# Designing a minibinder against a Cyanophyceae antitoxin

The site on this Cyanophyceae antitoxin posed a mixed chemical problem: aromatic and aliphatic side chains lay among many acidic ones. A binder had to cover nonpolar surface while leaving nearby carboxylates with water or a polar partner. The structures and effects described here were all predicted by a structural model and, though plausible, have not been verified by experiment.

Target sequence: MGENRVTTIAGEGFFRLTVEDFRENAMEIMKRVMFQGDRILLQEAGEDVGAIVPEAEFHKLDYLMAEIKPSQFMPDEEAYYEDEGAIHCIYPDEFLDDLENILADVNEFDELFGLLPTKEMGEDVDIFISAAIVMSVDRFWVPDYVMAERQAMVGESV

Starting binder, 64 residues: MNVEEQVLKLAAFLKARGVTDDYDFVKKKVYEIKEKNGLDSREGRVRFLIDIMYLAEALLEAAQ

Modelled complex:
Amino acid sequence: MGENRVTTIAGEGFFRLTVEDFRENAMEIMKRVMFQGDRILLQEAGEDVGAIVPEAEFHKLDYLMAEIKPSQFMPDEEAYYEDEGAIHCIYPDEFLDDLENILADVNEFDELFGLLPTKEMGEDVDIFISAAIVMSVDRFWVPDYVMAERQAMVGESV
Amino acid sequence: MNVEEQVLKLAAFLKARGVTDDYDFVKKKVYEIKEKNGLDSREGRVRFLIDIMYLAEALLEAAQ
Repeated sequence: MGENRVTTIAGEGFFRLTVEDFRENAMEIMKRVMFQGDRILLQEAGEDVGAIVPEAEFHKLDYLMAEIKPSQFMPDEEAYYEDEGAIHCIYPDEFLDDLENILADVNEFDELFGLLPTKEMGEDVDIFISAAIVMSVDRFWVPDYVMAERQAMVGESV
Repeated sequence: MNVEEQVLKLAAFLKARGVTDDYDFVKKKVYEIKEKNGLDSREGRVRFLIDIMYLAEALLEAAQ
């Protein structure tokens, strides 16, 4: 990743970078999301094509839609393959190997993918619980719009 | 944005929680939200997702 900054939008910090730049330093970027809380928008040909956010960001929305949760319920092998109301969980190498198809699914079908950490990422990591979520660009913006709407309502109602 | 997929997801969610098994009711509500917001822009699609979330919350609260 070069010295170029990723532009922040709407007052919350995130990094925007091309899919090509992501591939060049993907493991370190995914570790930043998983363990440092960075939020990433991926671009291809000048268009945003997907987002990678900390798993905790996903939980902010979960309380309104239901208890659709990442595969944190099942710490055994089935947890990251379970599909009964759970998010599809994959390892970083699986994501990178099929990146374009996964991003297409994410944007076309509003699919969600959980990224599982690996042992190489740290001594304490739990390889059966997702630490990041791949989501559509539309879903990426949901919290910002909700926060902006609520701030406007507080300014009017208080 | 696949609107029918959103209908299926919401209908399954509400049915699993015993709120309603009326698929046509859920579909009608989702399409009203689609028409309200429009799906031609990022803002419209984001608002659509937000309104789906609020609909689900309201229906869950009403079922209590």

At the start, binder helix 3 lay along the target helix carrying Asp138, Trp141, Val142 and Tyr145, while binder helix 1 reached the target loop at Asp110 and Glu111. Each mutant was made from, and compared with, the best design so far, and only improvements were carried forward.

## 1. Tyr54 to His

Mutating Tyr54 to His left predicted affinity about level. On helix 3, the tyrosine had only grazed target Val146, Glu149 and Arg150; the histidine, in a shifted pose, grazed target Met65. Neither ring seemed to contribute much here.

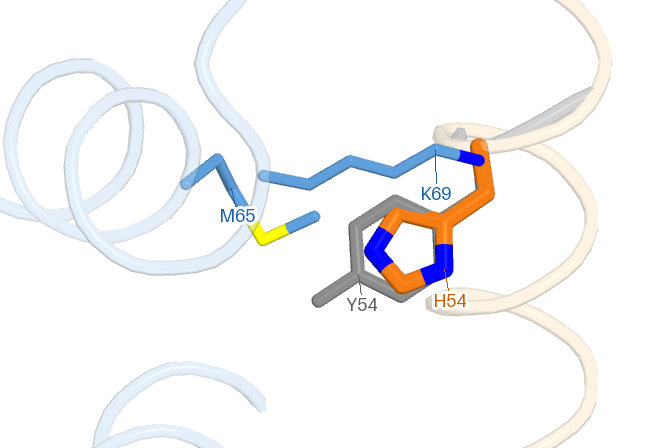
Tyr54 to His near target Met65 and Lys69, with the old binder laid onto the new pose (old side chain gray, new orange, target blue). In every panel, a dashed line is a polar contact in that particular model; the discussion ignores those that don't recur across predictions.

## 2. Leu49 to Arg

With Leu49 to Arg, predicted affinity fell sharply. This helix 3 leucine had nestled against target Asp138, Arg139 and Val142, and the mutant could not be placed reliably. A long, charged side chain probably suited that partly nonpolar space poorly, despite the nearby acid.

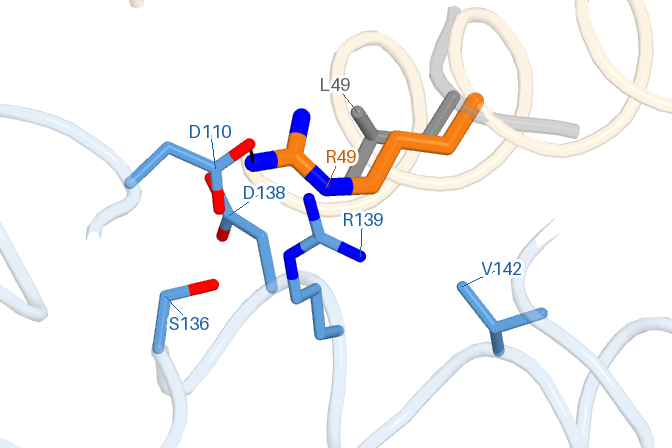
Leu49 to Arg, with target Asp138, Arg139 and Val142.

## 3. Val46 to Glu

Val46 to Glu brought a steep fall in predicted affinity. The valine, on helix 3, had sat among target Asp138, Trp141, Val142 and Tyr145; with glutamate, no dependable binding arrangement emerged. Burying a carboxylate among nonpolar groups and beside another acid was the likely cost.

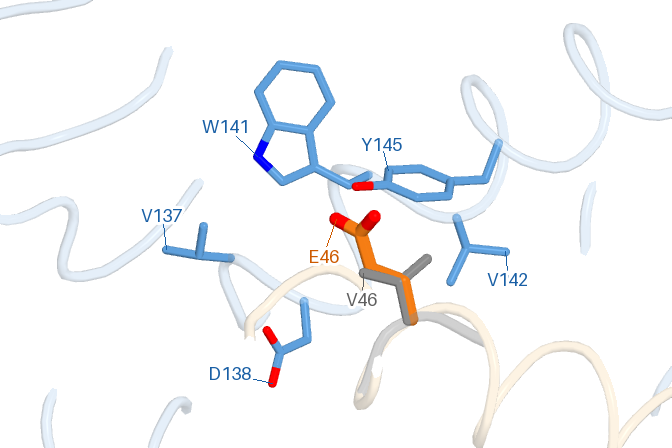
Val46 to Glu laid onto the earlier pose, with target Asp138, Trp141, Val142 and Tyr145.

## 4. Ile52 to Gln

After Ile52 to Gln, predicted affinity rose, and the mutant became the best design so far. Neither side chain at this helix 3 position touched the target consistently, but the binder moved and its Tyr54 settled against target Met65. The benefit may therefore have been indirect, through how the helix sat.

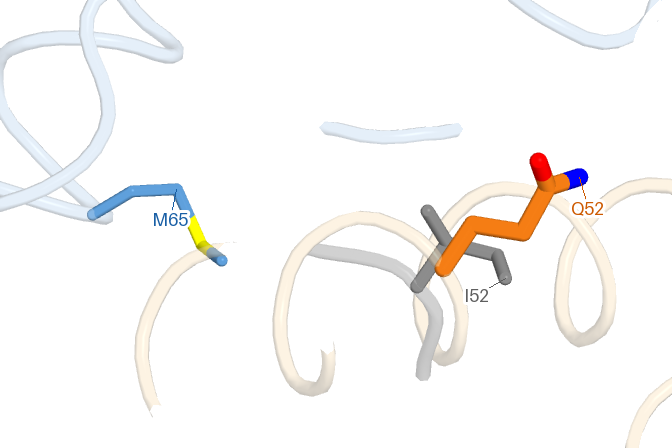
Ile52 to Gln, with target Met65.

## 5. Tyr54 to Arg

Tyr54 to Arg made little difference to predicted affinity. The arginine exchanged the ring's contact with target Met65 for a salt bridge to target Glu149, while binder Arg47 lost its own bridge to that acid. The charge pair apparently just changed hands.

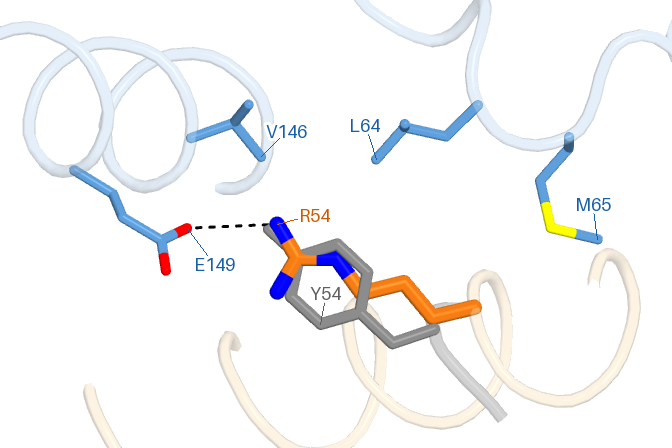
Tyr54 to Arg, with target Met65, Val146 and Glu149.

## 6. Gln6 to Asn

On shortening Gln6 to Asn, predicted affinity fell. The helix 1 glutamine had hydrogen-bonded to target Asp110, which asparagine scarcely reached. The binder shifted, its Arg42 leaving target Val137 and its Tyr54 gaining a hydrogen bond to target Glu149. Since the amide group was retained, reach seemed to matter.

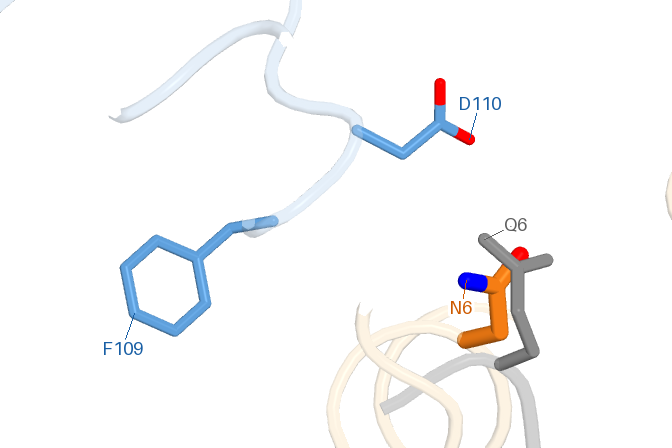
Gln6 to Asn, with target Phe109 and Asp110.

## 7. Arg42 to Gln

Arg42 to Gln produced a rise in predicted affinity and was carried forward. On helix 3, the arginine had lain against target Val137, Asp138 and Trp141, forming a salt bridge with the aspartate. Glutamine kept only the tryptophan contact, so the contacts did not explain the gain.

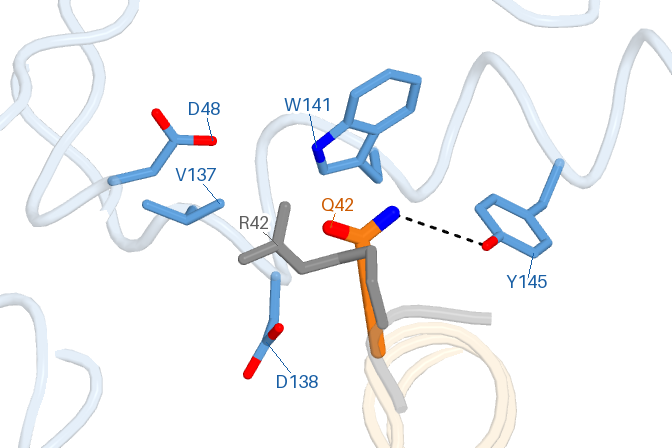
Arg42 to Gln, with target Val137, Asp138, Trp141 and Tyr145.

## 8. Lys9 to Gly

With Lys9 to Gly, predicted affinity fell. The lysine had hydrogen-bonded to the backbone of target Phe109 and Asp110, whereas glycine made no lasting contact. In the altered pose, binder Asn2 lost its backbone hydrogen bond to target Glu108, although binder Met53 met target Met65. Glycine may also have loosened helix 1.

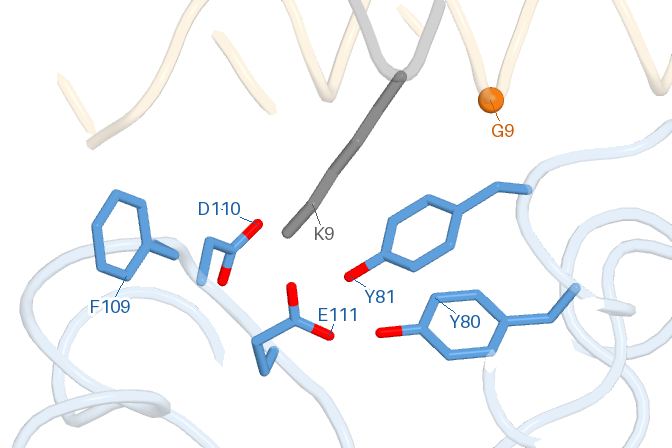
Lys9 to Gly, with target Phe109, Asp110 and Glu111.

## 9. Ala16 to Tyr, Arg17 to Tyr and Glu43 to Ile

When Ala16 to Tyr, Arg17 to Tyr and Glu43 to Ile were combined, predicted affinity fell sharply. Neither new tyrosine on helix 1 engaged the target steadily, whereas Arg17 had brushed target Gln72. On helix 3, isoleucine leaned on target Tyr145 as glutamate had. The pose moved, bringing binder Met53 against target Met65. These contacts left the loss unexplained, and no single mutation could be blamed.

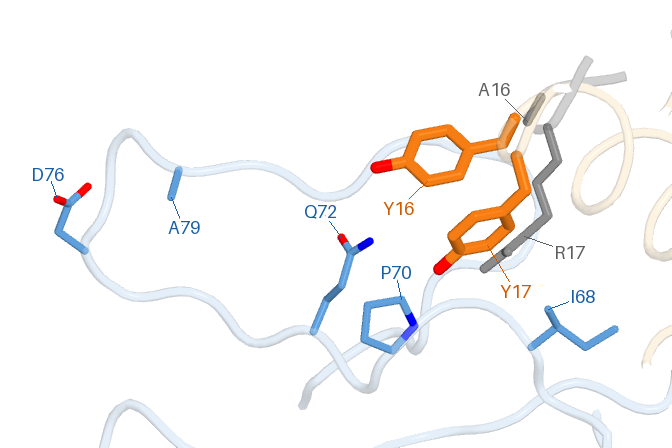
Arg17 to Tyr and Ala16 to Tyr, with target Ile68, Pro70, Gln72 and Asp76.

## 10. Phe13 to Asp

Phe13 to Asp left predicted affinity essentially unchanged. The helix 1 ring had only skimmed target Gln72, and aspartate found no regular partner, suggesting a position outside the working interface.

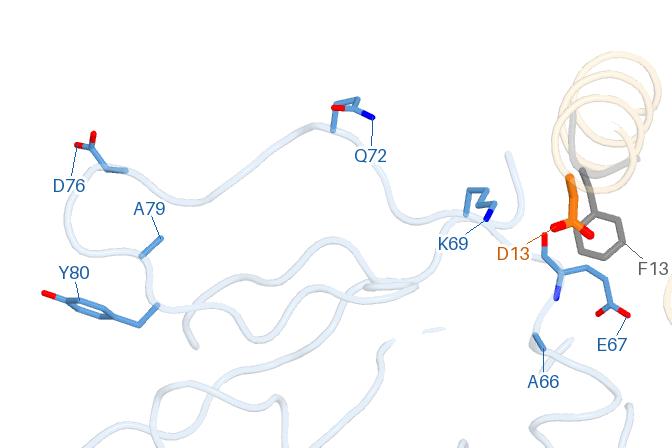
Phe13 to Asp, with target Lys69, Gln72 and Asp76.

## 11. Phe13 to Asn

With Phe13 to Asn, predicted affinity held steady. The faint contact with target Gln72 again disappeared without replacement. Aromatic, acidic and neutral polar side chains thus fared alike here.

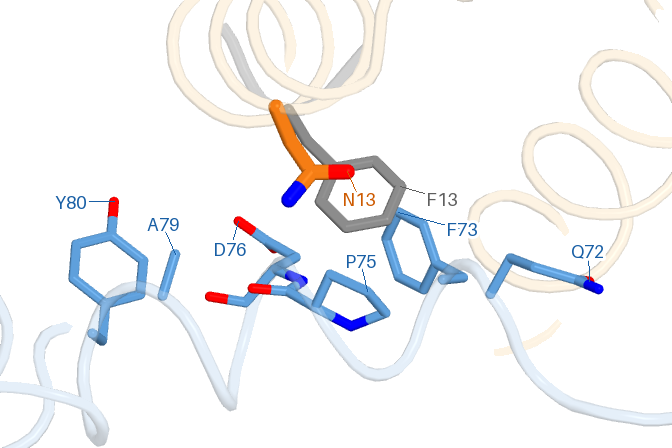
Phe13 to Asn, with target Gln72, Phe73 and Asp76.

## 12. Arg45 to His

Arg45 to His caused a large fall in predicted affinity. This helix 3 position still touched target Asp138, but a hydrogen bond replaced the salt bridge, and binder Asn2 lost its backbone bond to target Glu108. Histidine, shorter and mostly neutral, probably compensated the acid's charge poorly.

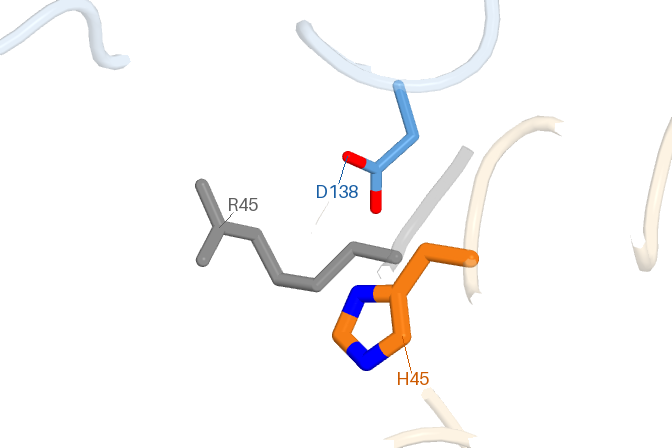
Arg45 to His, with target Asp138.

## 13. Glu5 to Tyr, Ala16 to Tyr and Arg47 to Tyr

With Glu5 to Tyr, Ala16 to Tyr and Arg47 to Tyr together, predicted affinity rose, giving a new best design so far. On helix 1, Glu5 had touched target Phe109 while holding a like charge near target Glu111. Tyrosine lay against both and hydrogen-bonded to the glutamate, plausibly relieving repulsion. On helix 3, position 47 traded a salt bridge with target Glu149 for contact with target Tyr145. Position 16 still had no steady partner.

As the pose adjusted, binder Asn2 settled against target Glu108, and binder Gln6 and Tyr54 gained hydrogen bonds to the target's Phe109 backbone and Glu149, respectively. Binder Met1 left target Asp138. No mutation was tested alone, so the credit could not be divided.

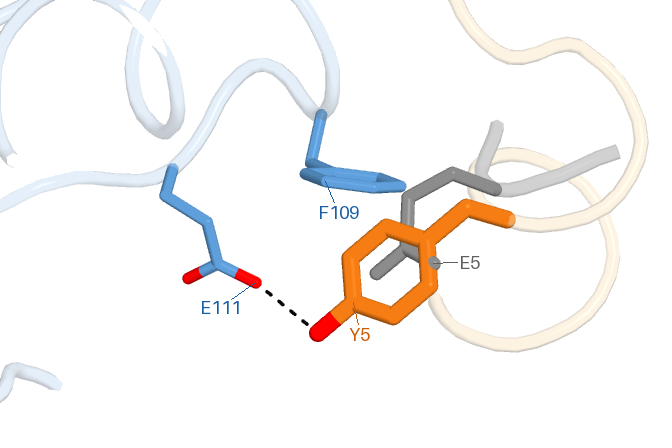
Glu5 to Tyr, with target Phe109 and Glu111.

## 14. Asn2 to Ile

Asn2 to Ile led to a fall in predicted affinity. This loop position kept its backbone hydrogen bond to target Glu108 and its contacts with that residue and target Phe109. However, the binder shifted, breaking hydrogen bonds from its Gln6 to the target's Phe109 backbone and from its Gln42 to target Tyr145. The cost appeared indirect.

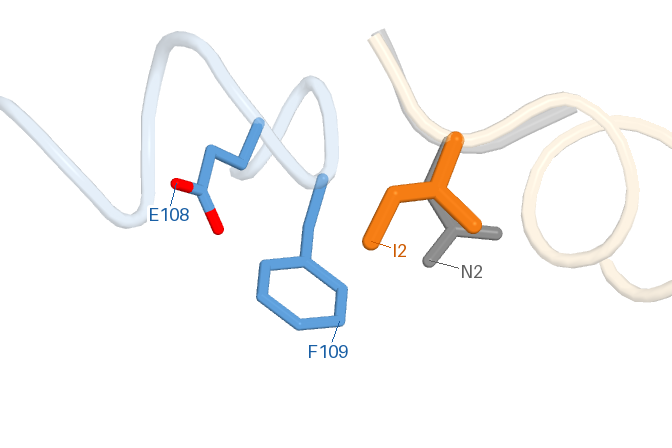
Asn2 to Ile near target Glu108 and Phe109, with the old binder laid onto the new pose.

## 15. Lys9 to Tyr

After Lys9 to Tyr, predicted affinity fell steeply. Lysine had formed a salt bridge with target Asp110 and hydrogen bonds to that loop's backbone; tyrosine merely brushed target Leu112. The pose changed, and binder Asn2 and Gln6 also lost contacts. As with glycine, removing the flexible, positively charged donor was a likely cause.

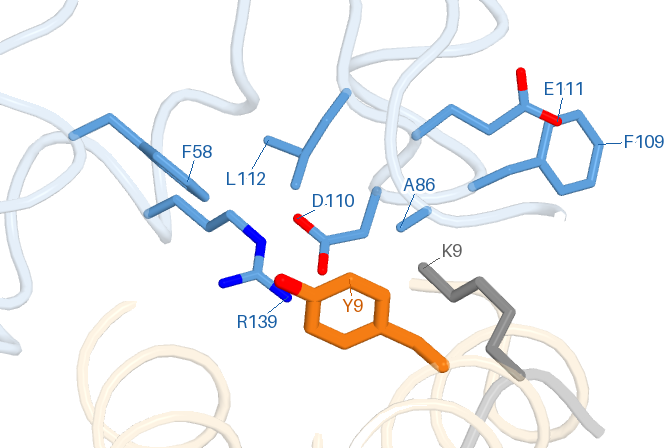
Lys9 to Tyr, with target Phe109, Asp110, Glu111 and Leu112.

## 16. Leu49 to Glu

Leu49 to Glu made predicted affinity fall heavily. The leucine's fit against target Asp138, Arg139 and Val142 gave way to a complex with no trustworthy pose. Both charges had now fared badly here, pointing to a need for a nonpolar side chain.

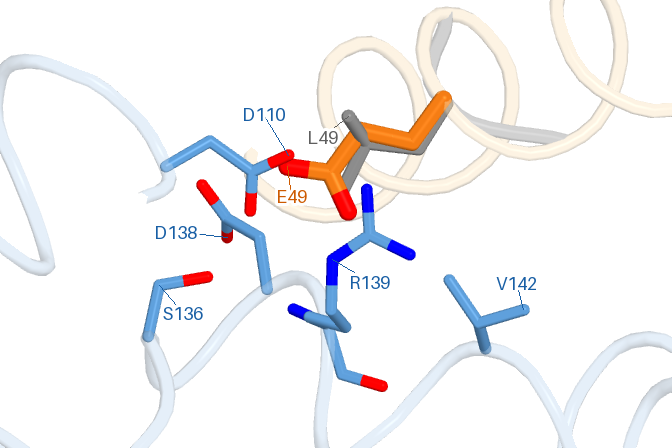
Leu49 to Glu laid onto the earlier pose, with target Asp138, Arg139 and Val142.

## The resulting design

Mutant 13 was the best overall, with predicted affinity far above the start and a confidently modelled interface. It carried Glu5 to Tyr, Ala16 to Tyr, Arg42 to Gln, Arg47 to Tyr and Ile52 to Gln.

Final sequence: MNVEYQVLKLAAFLKYRGVTDDYDFVKKKVYEIKEKNGLDSQEGRVYFLIDQMYLAEALLEAAQ

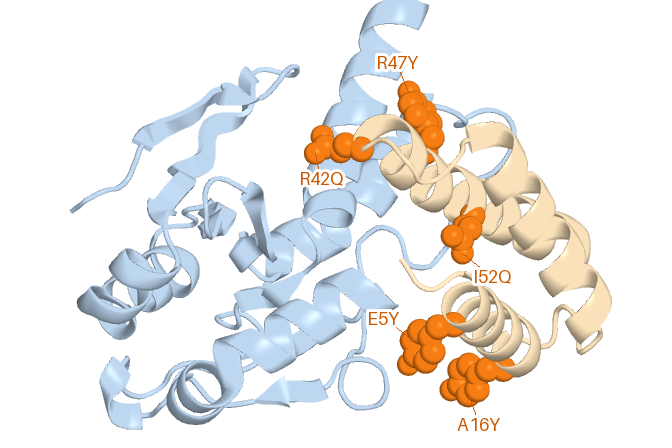
The final complex, with the target pale blue, the binder pale orange and side chains that differ from the start as orange spheres.

## What the predictions favored

On binder helix 3, the predictions favored nonpolar Val46 and Leu49 around target Val142, with Arg45 pairing with target Asp138. Binder Ile50 and Met53 extended the nonpolar face but were never mutated. Glutamine was preferred to the starting residues at binder positions 42 and 52, for less clear reasons.

Near the target's acidic loop, they favored positively charged Lys9 on the binder, the longer amide of Gln6, and Asn2 over isoleucine. Binder Tyr5 and Tyr47 suited the target's Phe109 and Tyr145, though only a combined mutant supported them. Binder positions 13 and 54 tolerated the replacements tried.

The changes to avoid in the binder were an acid at 46, either charge at 49, loss of the long basic side chains at 9 and 45, and the combination of Tyr16, Tyr17 and Ile43. Salt bridges were not equally valuable: predicted affinity rose in mutants that gave up those of binder Arg42 and Arg47, but fell sharply in those that lost the bridges of binder Arg45 or Lys9.